# Nanobody variants against Spiroplasma holo-[acyl-carrier-protein] synthase

Target, holo-[acyl-carrier-protein] synthase from Spiroplasma: MKNVGIDIIEINRMQLKPEFIKRYLSQEEWKEFQTLATEFSKKQFLASKWALKEAIYKALPSEHLVFDQINITENEYGQPTVKIKDYQISLSLSHNQTNVVAIAICH

Starting nanobody, numbered sequentially along the chain: EVQLVESGGGVVQPGGSLRLSCAASGLTFSDYHMSWVRQAPGKGPEWVSRISHSGGFTYYADSVKGRFTISRDNSKNTLYLQMNSLRPEDTALYYCARSRYGEDYWSSSSQGTLVTVSS

All structures and binding effects described here were computed, and only experiments could confirm them.

## Step 1: Y to I at position 101 and Y to N at position 105

The nanobody's Y101 hydrogen-bonded to target K49 and the I72 backbone, lay against I72, E74 and P80, and bonded to E74 through its own backbone. Y105 rested on target L36, S41 and F45. Replacing both was predicted to be very harmful. No reliable complex emerged, and the damage could not be assigned to either replacement alone.

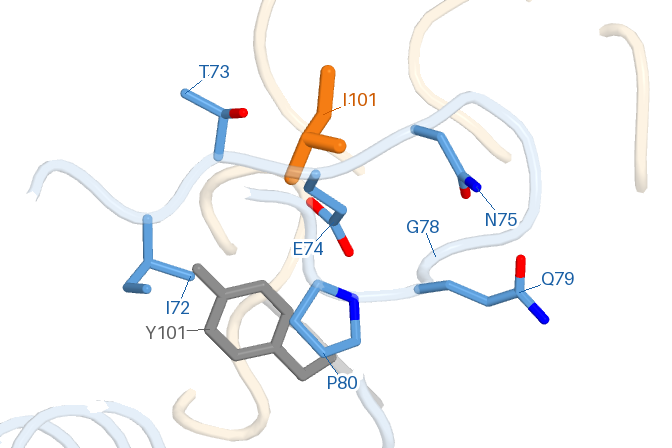
Y to I at position 101, overlaid on the earlier pose, with the old side chain gray, the new one orange and target residues, including I72, E74 and P80, blue. Dashes in these pictures mark polar contacts in a single prediction; the description keeps to bonds found in a majority of the models.

## Step 2: Y to L at position 101

Leucine alone replaced the tyrosine that reached target K49, I72, E74 and P80. The predicted effect was negative. The nanobody's placement became uncertain, suggesting that the starting design relied on the tyrosine's ring or hydroxyl.

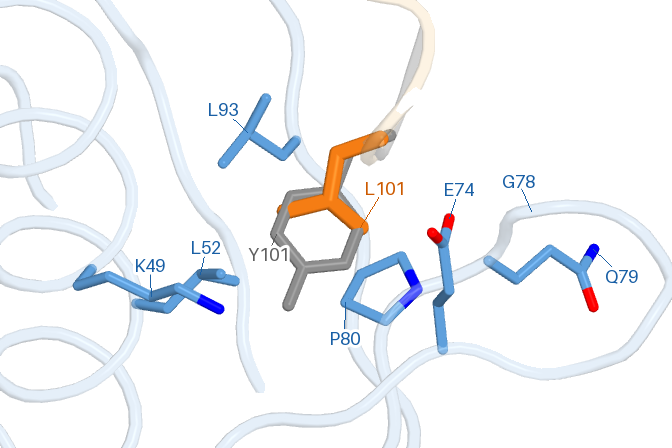
Y to L at position 101, near target K49, E74 and P80.

## Step 3: R to N at position 100

The nanobody's R100 formed salt bridges with target E32 and E74. With asparagine there, the design was far less likely to bind, by the model. No dependable pose was found, probably because a short, neutral amide could neither span the two carboxylates nor offset their charge.

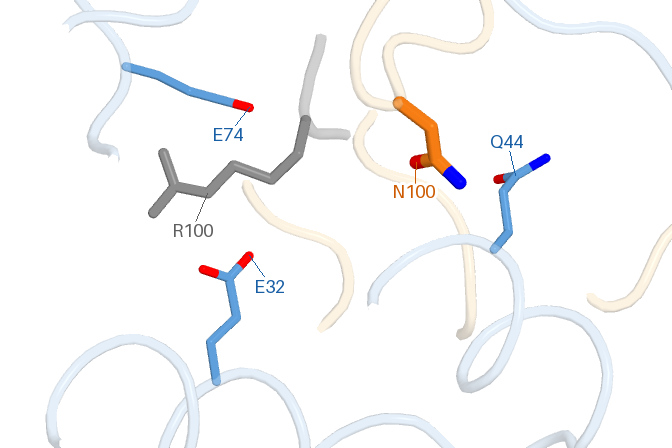
R to N at position 100, near target E32, Q44 and E74.

## Step 4: H to N at position 33

The nanobody's H33 lay against target E74 and E76 and hydrogen-bonded to the N75 backbone. Asparagine was predicted to diminish binding sharply. The pose was unresolved, perhaps because the amide offered less packing surface than the ring. The starting sequence remained the best design so far.

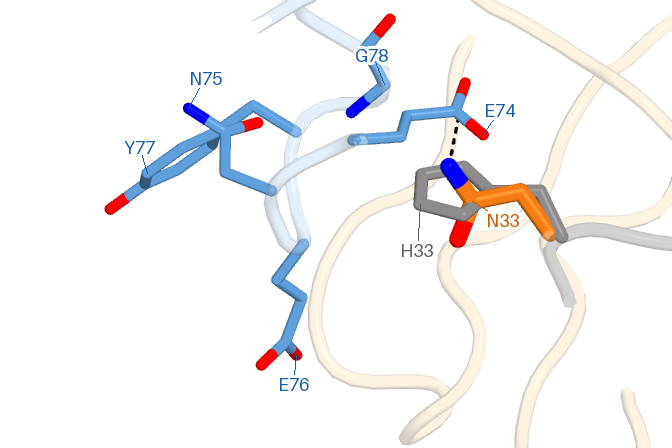
H to N at position 33, beside target E74, N75 and E76.

## Step 5: E to F at position 103

The nanobody's E103 touched target Q44 and H95 and hydrogen-bonded to S48. Phenylalanine was predicted to be helpful, and this variant became the best design so far.

The ring kept the contacts with target Q44 and H95 and added L93 and V100, so this partly hydrophobic patch probably suited it better than a carboxylate. Elsewhere, nanobody Y32 gained a hydrogen bond to target E32, while Y105 lost its packing against target F45.

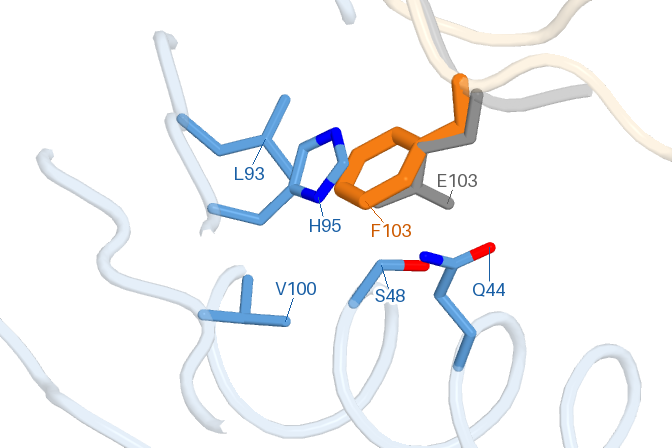
E to F at position 103, among target Q44, L93, H95 and V100.

## Step 6: S to T at position 52

The nanobody's S52 sat against target E76 and hydrogen-bonded to it. The predicted effect of threonine was strongly negative. No trustworthy pose remained. Since threonine retained a hydroxyl, its extra methyl group may have crowded the site or turned that hydroxyl away.

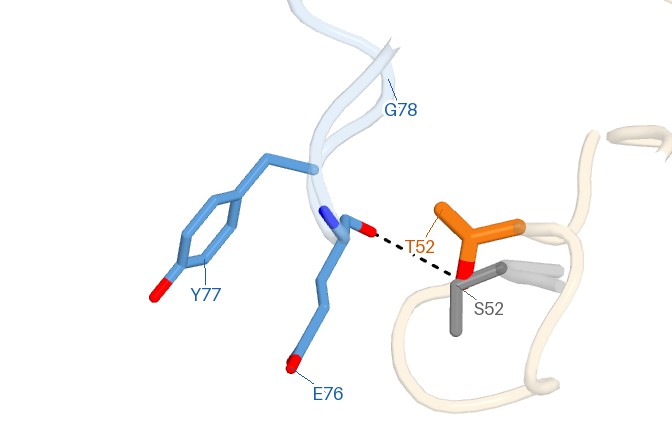
S to T at position 52, beside target E76, Y77 and G78.

## Step 7: H to N at position 33, with F103 present

This step replaced the histidine touching target E74, N75 and E76 in the design carrying F103. It was predicted to be harmful, and histidine stayed. N33 hydrogen-bonded to target E74 but lacked the ring's packing, a plausible cause of the decline. Nanobody Y32 also lost its bond to target E32.

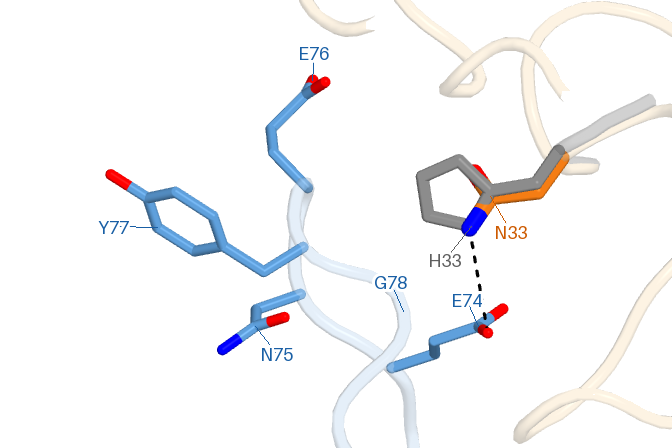
H to N at position 33, with target residues E74 through G78.

## Step 8: H to K at position 53 and W to F at position 106

The nanobody's H53 leaned on target E76 and hydrogen-bonded to it, while W106 only grazed target A37. Together, the replacements were predicted to boost binding, and both were carried forward.

K53 lay along target E74 and bonded to its backbone, and F106 remained peripheral. Nanobody H33 moved its hydrogen bond from the backbone of target N75 to that of E76, the nanobody's S54 backbone bonded to E76, and Y105 regained target F45. A positive charge plausibly suited this acidic stretch, but neither replacement was tested alone.

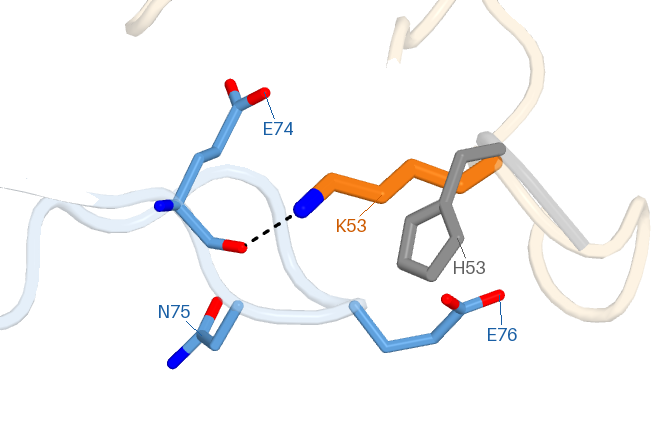
H to K at position 53, near target E74, N75 and E76.

## Step 9: Y to L at position 101, with K53, F103 and F106 present

The nanobody's Y101 still hydrogen-bonded to target K49, I72 and E74, and it nestled against L52, E74, P80 and L93. Leucine made this design more likely to bind, by the model, and was kept.

L101 retained the bond from its backbone to target E74 and packed against E74 and P80. Nanobody H33 lost contact with target E74, as did F103 with target S48 and V100. These reduced contacts did not explain the gain. The contrast with step 2 suggested that the intervening replacements had made the tyrosine dispensable.

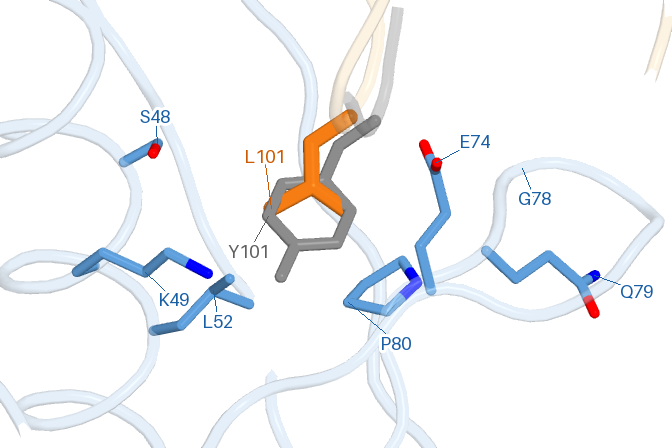
Y to L at position 101, among target K49, L52, E74 and P80.

## Step 10: F to Y at position 103

In the best design so far, F103 rested on target Q44 and H95. Tyrosine was predicted to diminish binding. It touched the same residues, so the contacts offered no explanation, although partly burying an unpaired hydroxyl could have carried a cost.

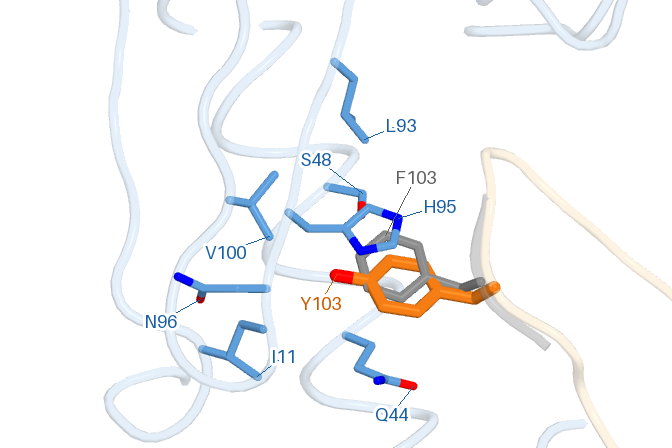
F to Y at position 103, near target Q44, L93, H95 and V100.

## Step 11: K to N at position 53

The nanobody's K53 ran alongside target E74 and bonded to its backbone. Asparagine had a negative predicted effect. It made no lasting contact with the target, probably for lack of lysine's reach and charge. Nanobody H33 shifted its bonding from the target's E76 and G78 backbones to N75, and Y32 lost its bond to target E32.

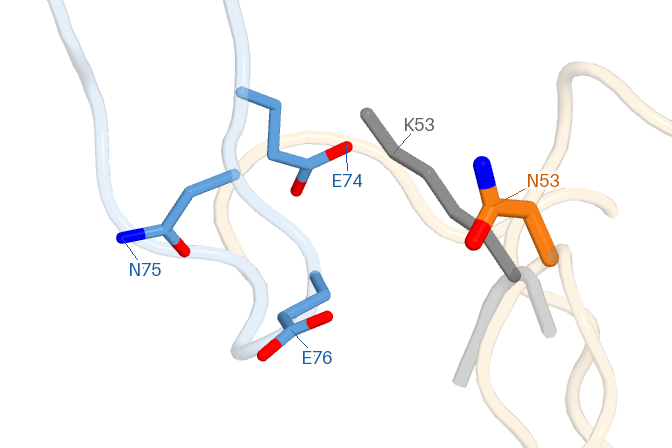
K to N at position 53, beside target E74, N75 and E76.

## Step 12: H to N at position 33, with K53, L101, F103 and F106 present

By this stage, the nanobody's H33 packed against target E76 and G78 and bonded to both backbones. The asparagine variant was less likely to bind, by the model. N33 only brushed target E74, E76 and G78, and K53 lost its packing on target E74, although F103 recovered target S48 and V100. Asparagine again seemed too small to support this part of the interface.

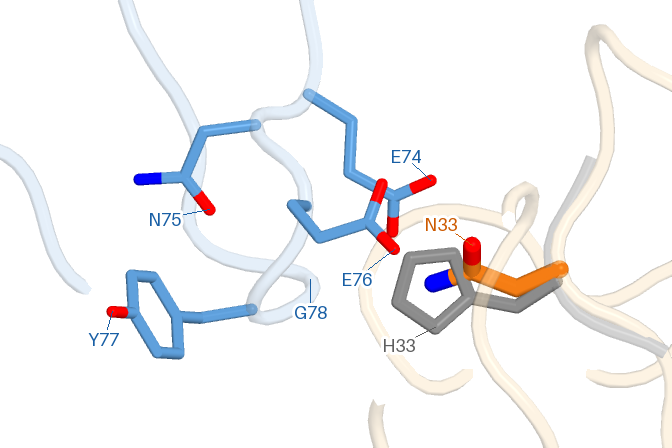
H to N at position 33, near target E74, E76 and G78.

## Step 13: H to Y at position 33

A larger ring replaced the histidine bonded to the backbones of target E76 and G78. The replacement was predicted to be harmless but brought no clear advantage, so H33 was retained.

Y33 packed against target E76, Y77 and G78 and bonded to their backbones. Nanobody K53 gained a salt bridge with target E74, and F103 reached target S48 and V100. However, nanobody S52 and F57 lost their hold on target E76, so gains and losses may have cancelled.

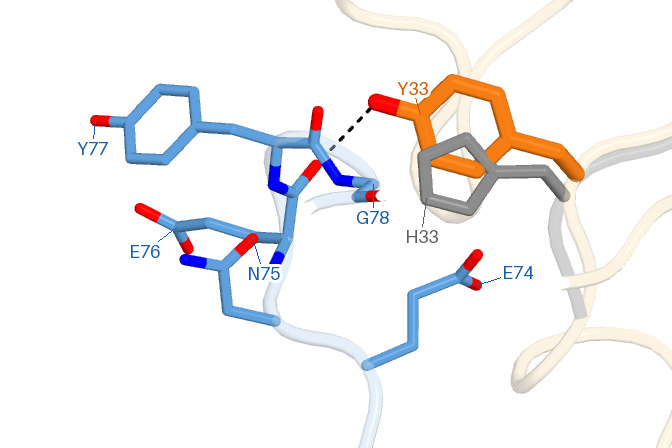
H to Y at position 33, beside target E76, Y77 and G78.

## Step 14: Y to E at position 105

The nanobody's Y105 covered target L36, S41 and F45 and hydrogen-bonded to the F45 backbone. Glutamate was predicted to be very harmful. It touched only target L36, and contacts shifted around nanobody H33, K53 and R100. A carboxylate was probably a poor substitute for a ring on this largely nonpolar surface.

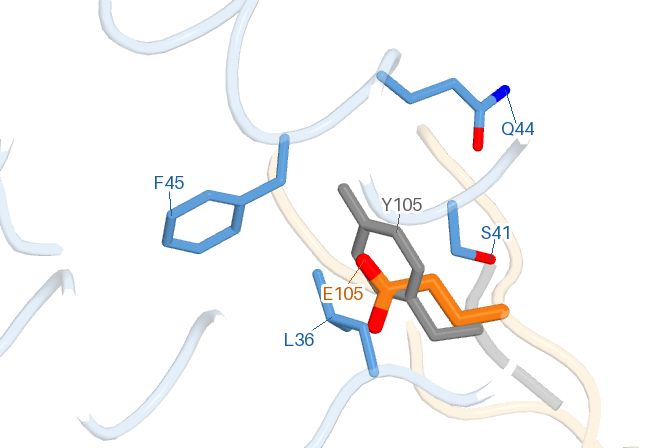
Y to E at position 105, near target L36, S41 and F45.

## Step 15: L to W at position 101

The nanobody's L101 touched target E74 and P80, with its backbone bonded to E74. Tryptophan was predicted to diminish binding greatly.

W101 extended the packing to target S48, K49, L52, I72 and L93 and added hydrogen bonds to E74 and H95, while nanobody G102 lost its backbone bond to target H95. The broader contact did not account for the outcome, but the bulky ring may have strained the nanobody's loop.

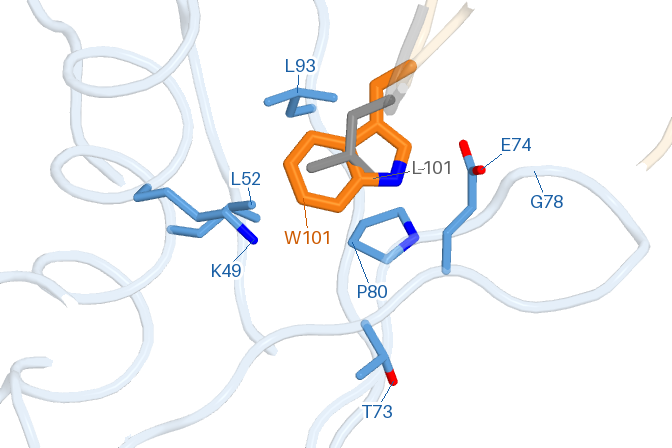
L to W at position 101, among target K49, L52, E74, P80 and L93.

## Step 16: R to G at position 98

The nanobody's R98 hydrogen-bonded to both the side chain and the backbone of target T35. The predicted effect of glycine was strongly negative. No convincing complex was obtained. Removing the side chain eliminated those bonds and may also have loosened the base of the nanobody's third binding loop.

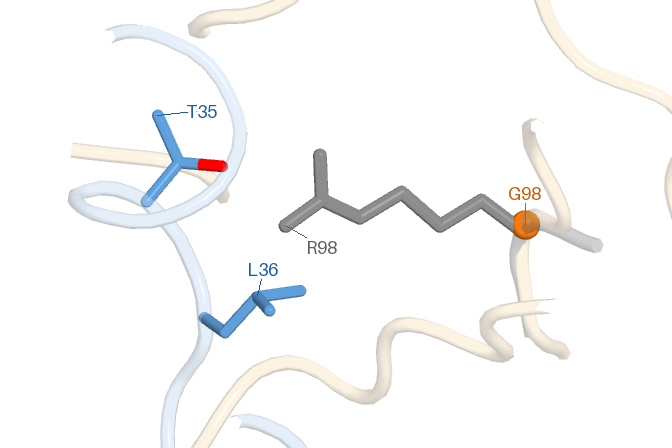
R to G at position 98, overlaid on the earlier pose beside target T35 and L36.

## The resulting design

The best design overall came from step 9. It carried H to K at position 53, Y to L at position 101, E to F at position 103 and W to F at position 106. By the model, it was far more likely to bind than the starting nanobody, and its interface was predicted with confidence.

Final sequence: EVQLVESGGGVVQPGGSLRLSCAASGLTFSDYHMSWVRQAPGKGPEWVSRISKSGGFTYYADSVKGRFTISRDNSKNTLYLQMNSLRPEDTALYYCARSRLGFDYFSSSSQGTLVTVSS

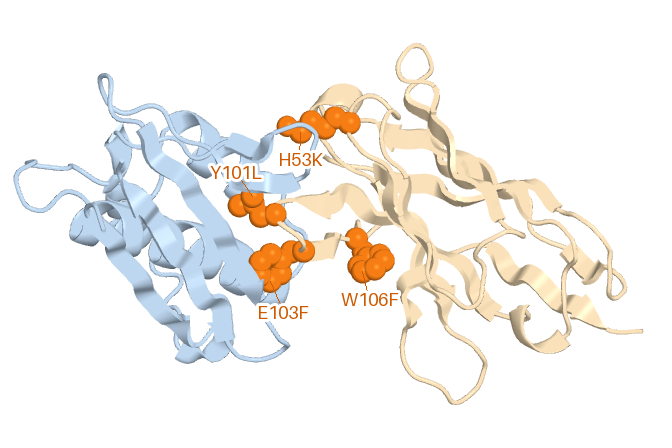
The whole final complex, with the target pale blue, the nanobody pale orange and the side chains that differ from the start as orange spheres.

## What the predictions favored

Around the target's acidic E32, E74 and E76, the predictions favored long, positive side chains and hydrogen-bond donors. Nanobody R100 bridged target E32 and E74, K53 reached target E74, and the small S52 bonded to target E76. Nanobody position 33 did best with a hydrogen-bonding ring, either histidine or tyrosine. Elsewhere, the predictions favored nanobody R98 against target T35, F103 against target Q44 and H95, and Y105 against target L36, S41 and F45. At position 101, leucine was preferred to tyrosine only in the design already carrying K53, F103 and F106.

The predictions argued against asparagine at nanobody positions 33, 53 and 100, glycine at 98 and glutamate at 103 or 105. They also disfavored added bulk in the form of threonine at 52, tyrosine at 103 or tryptophan at 101, even though the tryptophan touched more of the target.